# Side-chain edits in a minibinder against a bacterial cytidyltransferase

The site on this bacterial cytidyltransferase poses a mixed chemical problem. Small helical residues and loop backbone lie beside aromatic rings, amides and carboxylates, so the 86-residue minibinder has to cover nonpolar surface without stranding polar groups.

Target sequence: MKVICMIPARLGSQRLRQKNLRTINGVPLFALAVRKALAAGVFDEVWANTESDELGRLALSEGALFHKRPEKLADNAATSEDFVYEFLTHHQCDYVVQLHSIAPLLSAGEINGFTQFLAESGCDTLLSVEEIILECLFDGSPVNFTFDRKENSQDLKPVSKIAWSITGWKRETYIKAYESGGCGTYSGVVKSFPLQKYSAHVIKTEEDLMIAETLYSLHRGQT

Starting binder: MTPEEKMEKIREMAEEVIEKGPENLREMIRELLEVRRRMRRTGGGTPEDIKRNAILVDEIAAHGEDGALFLRYEIPKLERLERELQ

Folding the sequences together gives this model.
């Protein structure tokens, strides 16, 4: 069984300037993602998937491999499904794990456990989630409770929010779904994997980066 | 091989792997292997085993280069051999 990691990145980011090169304690987010993927000890190969030679060289310097993404798959019109499909057609594996750099608090041990669950649970797609154990409404209607009674929080069924920080696919199932004109992202049997609370934090803004840096310092301690 | 002979071989292989690891991590490595066996038997693991696996992997990886190399090469090799015997 062959399991590979793909770390997607592009140099241009609309919300946070050059997000993949922003740092936590002097380490670029992209380099941190590569380091964690290698430290997880579960991947046969770790690949950067990027159009940027700069990000590719950074990945190589950290001990990962470089998949040069075609430029047409790096513009704003390309979908994530397109560049995942293109990657999978060039790399043989049983499973691929997409790891984003925007969740720096996701640990190597969580990546390890996610990858094992992907391989063992009989799923084709594994989505990382944050579990919300509170009353949730959708368009004014209850999702995980009823207006008939107030329940204790511990008796609520959680609602899962997809984090997108780490995602897993069975290669064959993804490719077949994509080529048939279907949805590769939610292909086959879909399951979810709950992350620890802070591990689900993603960086989209300057404020998110400040929060992540603060939490990273508390968990890692200071040298 | 009988089921008993398979179990004994699995135990022997696991102890050989544990002896290759850093002496101060041997108990953590032994626990990790048991947690990961439960995760395989339960189709990916219970929430408690998933959490414990993450903690043990993080601790072993943080031990430095010896721990990280052990996770990357020795444990996957053992787990592959264990699956082939079962």

All structures and binding changes here come from computation, not measurement. Edited positions belong to the binder. Each variant is built on and compared with the reference, the best design up to that point.

## E79→R

E79, in helix 4, has no lasting contact with the target. Predicted affinity after E79→R stands above that of the starting design, and the variant becomes the reference.

R79 lies against target V42 and hydrogen-bonds to its backbone, plausibly because arginine offers donors that glutamate lacks. Other contacts rearrange too: binder R72 reaches target L38, while binder R83 loses its salt bridge to target E120.

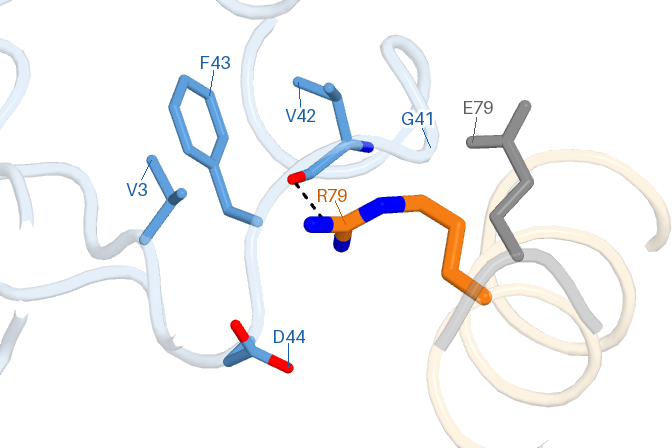
E79→R near target G41 to D44, with the old side chain gray, the new one orange and target residues blue. Only one of the repeated predictions is pictured each time, with dashes for its possible hydrogen bonds; the text follows the consensus of the predictions, so the two can differ.

## R40→Q

R40, in helix 2, rests against target E120. The prediction classes R40→Q as affinity-neutral, and the reference stays.

Q40 keeps this contact, suggesting that it does not depend on a positive charge.

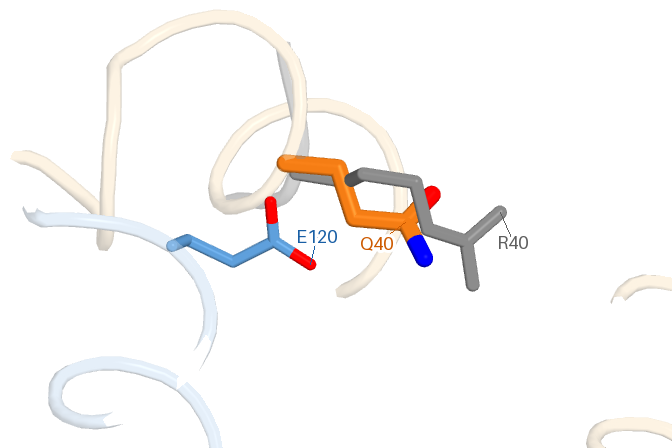
R40→Q beside target E120.

## R36→Q + R40→Q + A61→N

In helix 2, R36 grazes target Q116 and R40 meets target E120; A61, in helix 3, has no stable partner. When these edits enter the reference, predicted binding improves, and all three are carried forward.

Q36 packs against Q116, Q40 stays on E120, and the N61 amide hydrogen-bonds to the backbone of target A39. Binder R83 regains its salt bridge, while R79 loses its backbone bond. Since R40→Q alone is neutral, the other edits are likelier contributors, but neither is isolated.

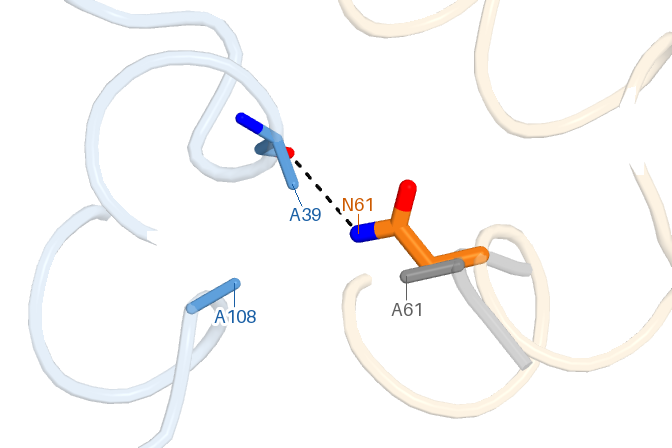
A61→N beside target A39 and A108.

## V57→L

V57, in helix 3, sits against target G109 and N112. Versus the reference, the V57→L variant is predicted to be the weaker binder and is dropped.

L57 additionally reaches target A40 and A108, while binder R83 trades its salt bridge for contact with target M1. The larger side chain may crowd a place where the helices approach closely.

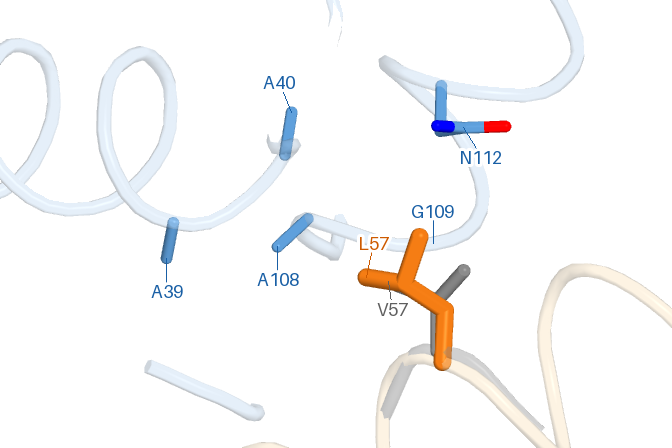
V57→L among target A39, A40, A108, G109 and N112.

## R72→K

R72, in helix 4, lies against target L38. Computed affinity after R72→K falls below that of the reference, which is retained.

K72 finds no lasting partner, and the salt bridge between binder R80 and target D44 disappears. Lysine may lack the reach or flat end group needed to hold L38.

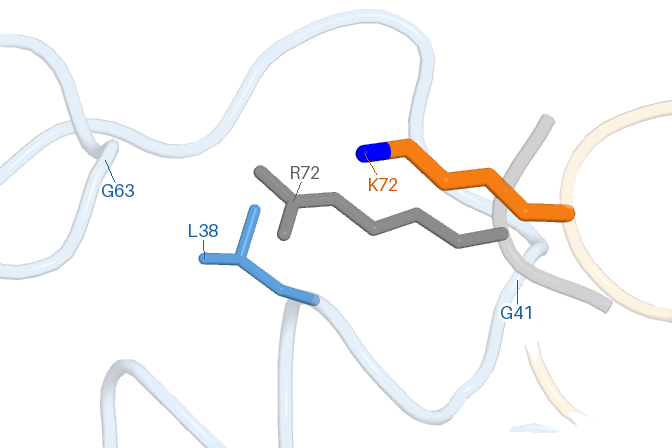
R72→K near target L38, G41 and G63.

## G45→N

G45, in the loop between helices 2 and 3, only brushes target F117. G45→N is predicted to reduce affinity and is discarded.

N45 comes no closer to real contact, and binder A54 loses target E110. The contacts explain little, though the loop may need glycine's flexibility.

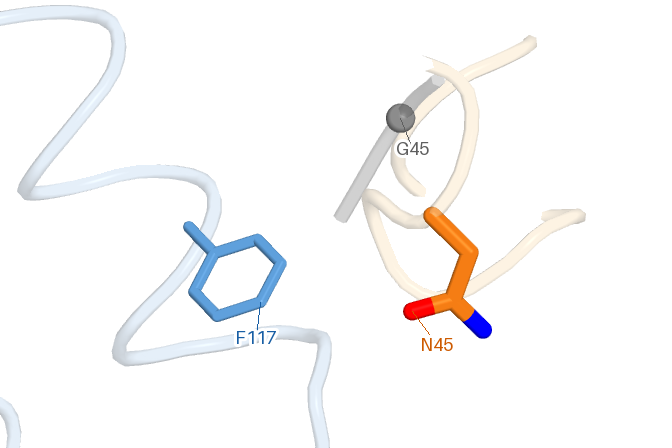
G45→N near target F117.

## G44→D

G44, in the same loop, skims target F117 and E120. When G44→D is introduced, modelled binding declines sharply, so the reference stands.

D44 of the binder forms a salt bridge with target K191. Any benefit is probably outweighed by loop strain or by placing a carboxylate near E120.

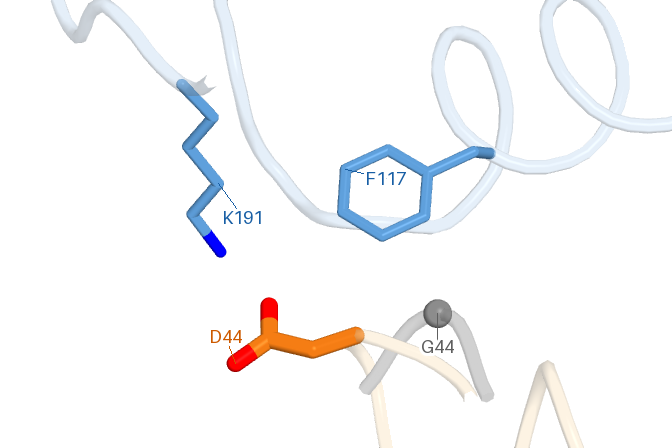
G44→D with target F117 and K191.

## L71→I

L71, in helix 4, makes glancing contact with target A39 and G41. The L71→I variant is expected to bind about as well as the reference and is not adopted.

I71 also brushes target A40 but remains peripheral, which may explain why the change in branching matters little.

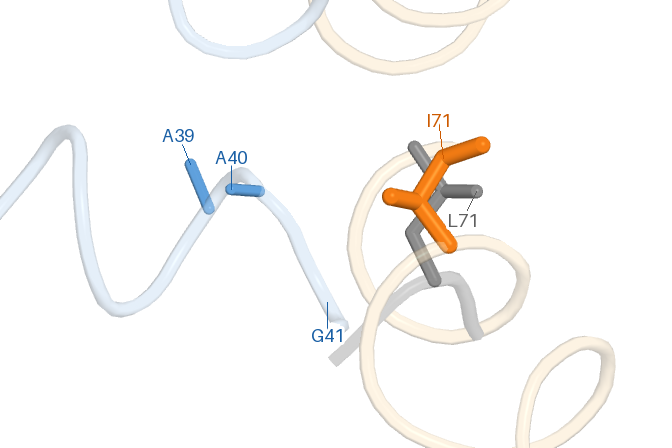
L71→I near target A39, A40 and G41.

## P76→F

P76, in helix 4, scarcely meets target G41. Predicted affinity after P76→F exceeds that of the reference, and this variant takes its place.

F76 lies across target G41, V42, F43 and D44. The broad ring probably covers loop surface that proline cannot reach, and removing proline may also steady the helix.

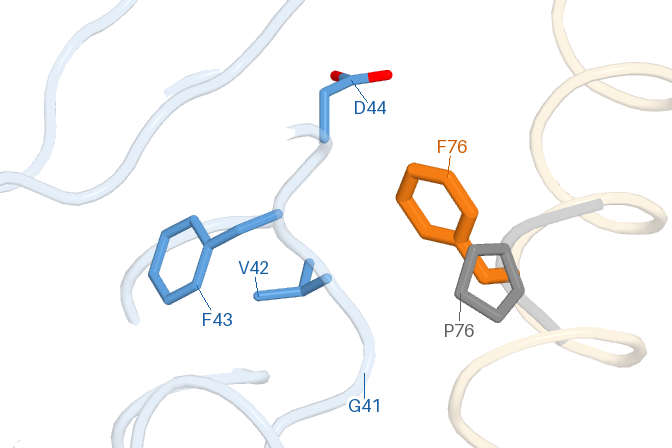
P76→F against target G41, V42, F43 and D44.

## Q36→S + G44→Y + R80→K

Q36 rests on target Q116, and G44 skims target F117 and E120. R80, in helix 4, hydrogen-bonds to the target M1 backbone and forms a salt bridge with target D44. The combination is predicted to be strongly affinity-reducing and is set aside.

S36 hydrogen-bonds to Q116, Y44 packs against F117, and K80 keeps the salt bridge but loses M1. Binder M39 also leaves Q116. Replacing G44 is a suspect, given the G44→D result, but the edits cannot be separated.

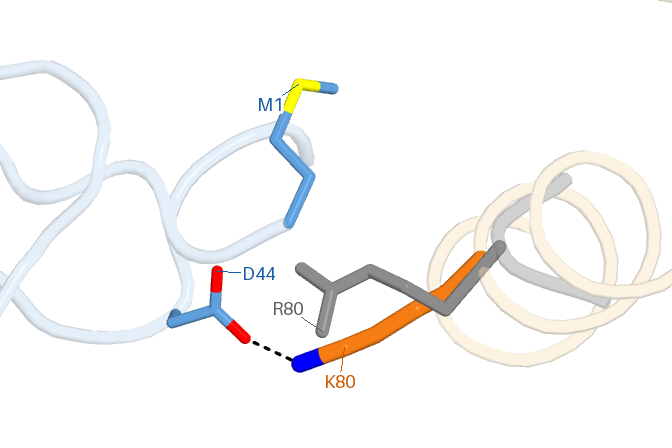
R80→K with target M1 and D44.

## R72→F

R72 still contacts target L38. With R72→F in the reference, predicted binding declines steeply, and arginine is kept.

F72 settles on target G41 instead, and binder F76 loses target F43 and D44, although binder Y73 gains a hydrogen bond to the latter. The two phenyl rings may compete for the loop. Both replacements of R72 forfeit L38, suggesting that this contact matters.

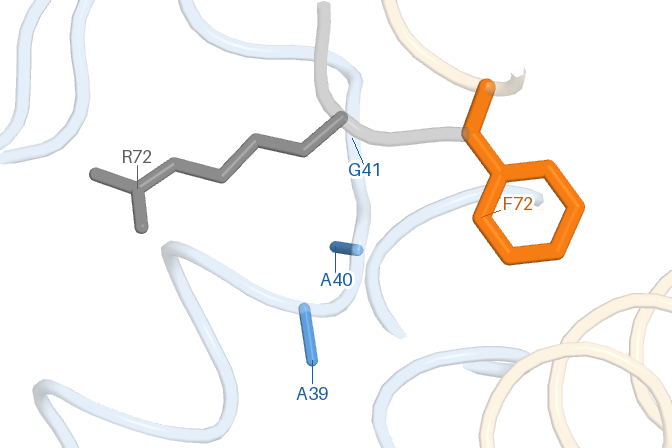
R72→F near target A39, A40 and G41.

## R83→M

R83, in helix 4, touches target M1 and forms a salt bridge with target E120. The R83→M variant is predicted to be an equally good binder, and the reference is unchanged.

M83 retains only M1, while binder R80 gains a hydrogen bond to the target V42 backbone. The salt bridge appears dispensable or compensated.

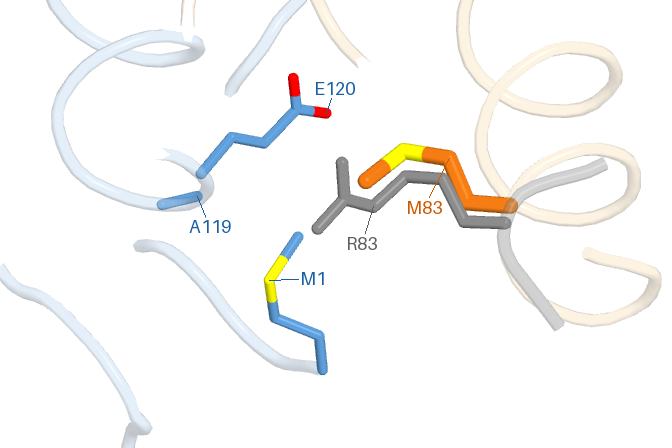
R83→M near target M1, A119 and E120.

## A54→R

A54, in helix 3, sits against target G109 and E110. Computed affinity after A54→R is about level with that of the reference, so alanine stays.

R54 preserves these contacts and hydrogen-bonds to target Q196. The cost of ordering and desolvating a long side chain may cancel the gain.

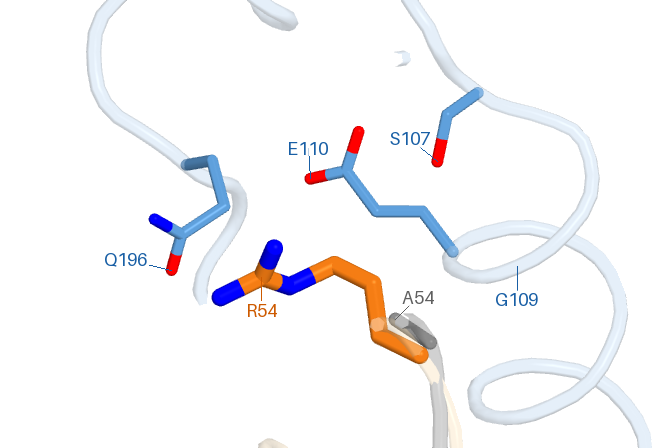
A54→R among target S107, G109, E110 and Q196.

## R83→K

R83 spans target M1 and E120. The prediction rates R83→K affinity-neutral, and the edit is not kept.

K83 holds the salt bridge but releases M1, the reverse of methionine. Neither contact seems essential by itself.

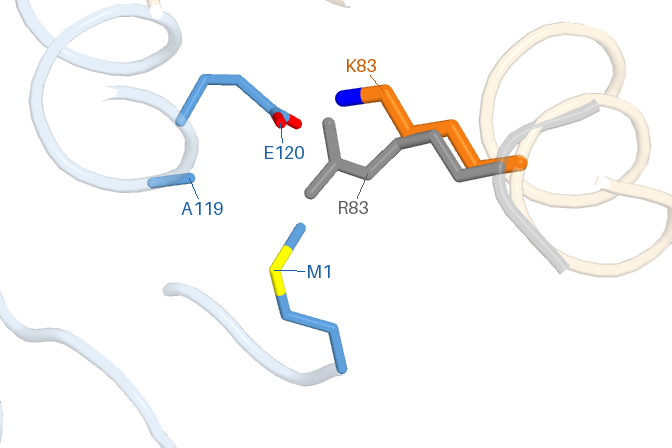
R83→K near target M1, A119 and E120.

## M39→P

M39, in helix 2, lies against target Q116. When M39→P is introduced, modelled binding drops markedly, and the reference is retained.

P39 has no stable partner, and the binder shifts. Binder Q36, Q40 and I50 lose target Q116, E120 and F117, respectively, while helix 4 picks up contacts. Proline, lacking a backbone NH, probably distorts helix 2.

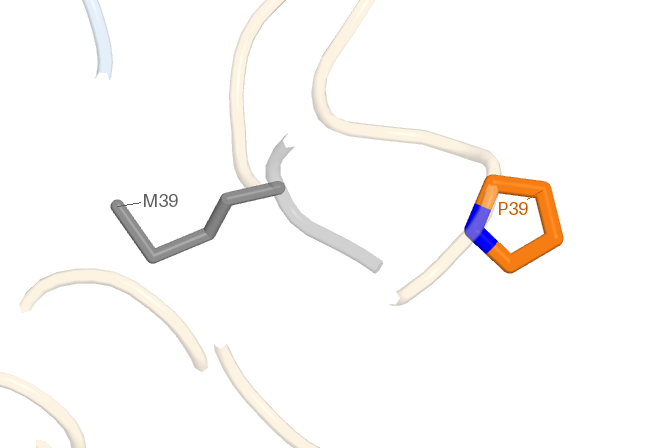
M39→P, with the old binder laid onto the new pose and no target residue close enough to draw.

## Overall best design

The best design carries R36→Q + R40→Q + A61→N + P76→F + E79→R. It has a confidently modelled interface and is predicted to bind far better than the start.

Final binder: MTPEEKMEKIREMAEEVIEKGPENLREMIRELLEVQRRMQRTGGGTPEDIKRNAILVDEINAHGEDGALFLRYEIFKLRRLERELQ

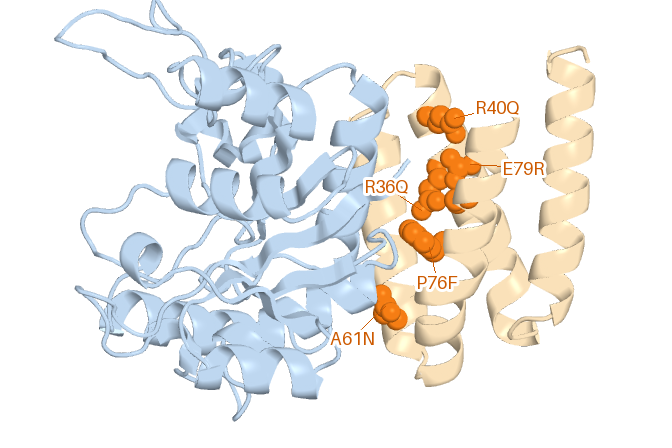
The final complex, with the target pale blue, the binder pale orange and side chains that differ from the start as orange spheres.

## What the target wants

On helix 4, the predictions favor an aromatic ring at binder position 76 over the target's G41 to D44 loop, and arginine at 72 against target L38. Arginine is preferred to glutamate at 79, although its contact does not persist. Binder R80 pairs with target D44 but is never tested alone.

On helix 3, compact valine is favored at 57 against target G109 and N112. Binder I50 covers target F117 and F193, while binder N53 and D58 hydrogen-bond to target N112 and S107; none of these is varied. Binder N61, bonded to the target A39 backbone, and binder Q36, beside M39 on target Q116, are supported only in combination.

Binder positions 40, 54, 71 and 83 tolerate the replacements tried. The predictions disfavor replacing the loop glycines at 44 and 45, leucine at 57, lysine or phenylalanine at 72, and proline at 39, even where such edits add contacts.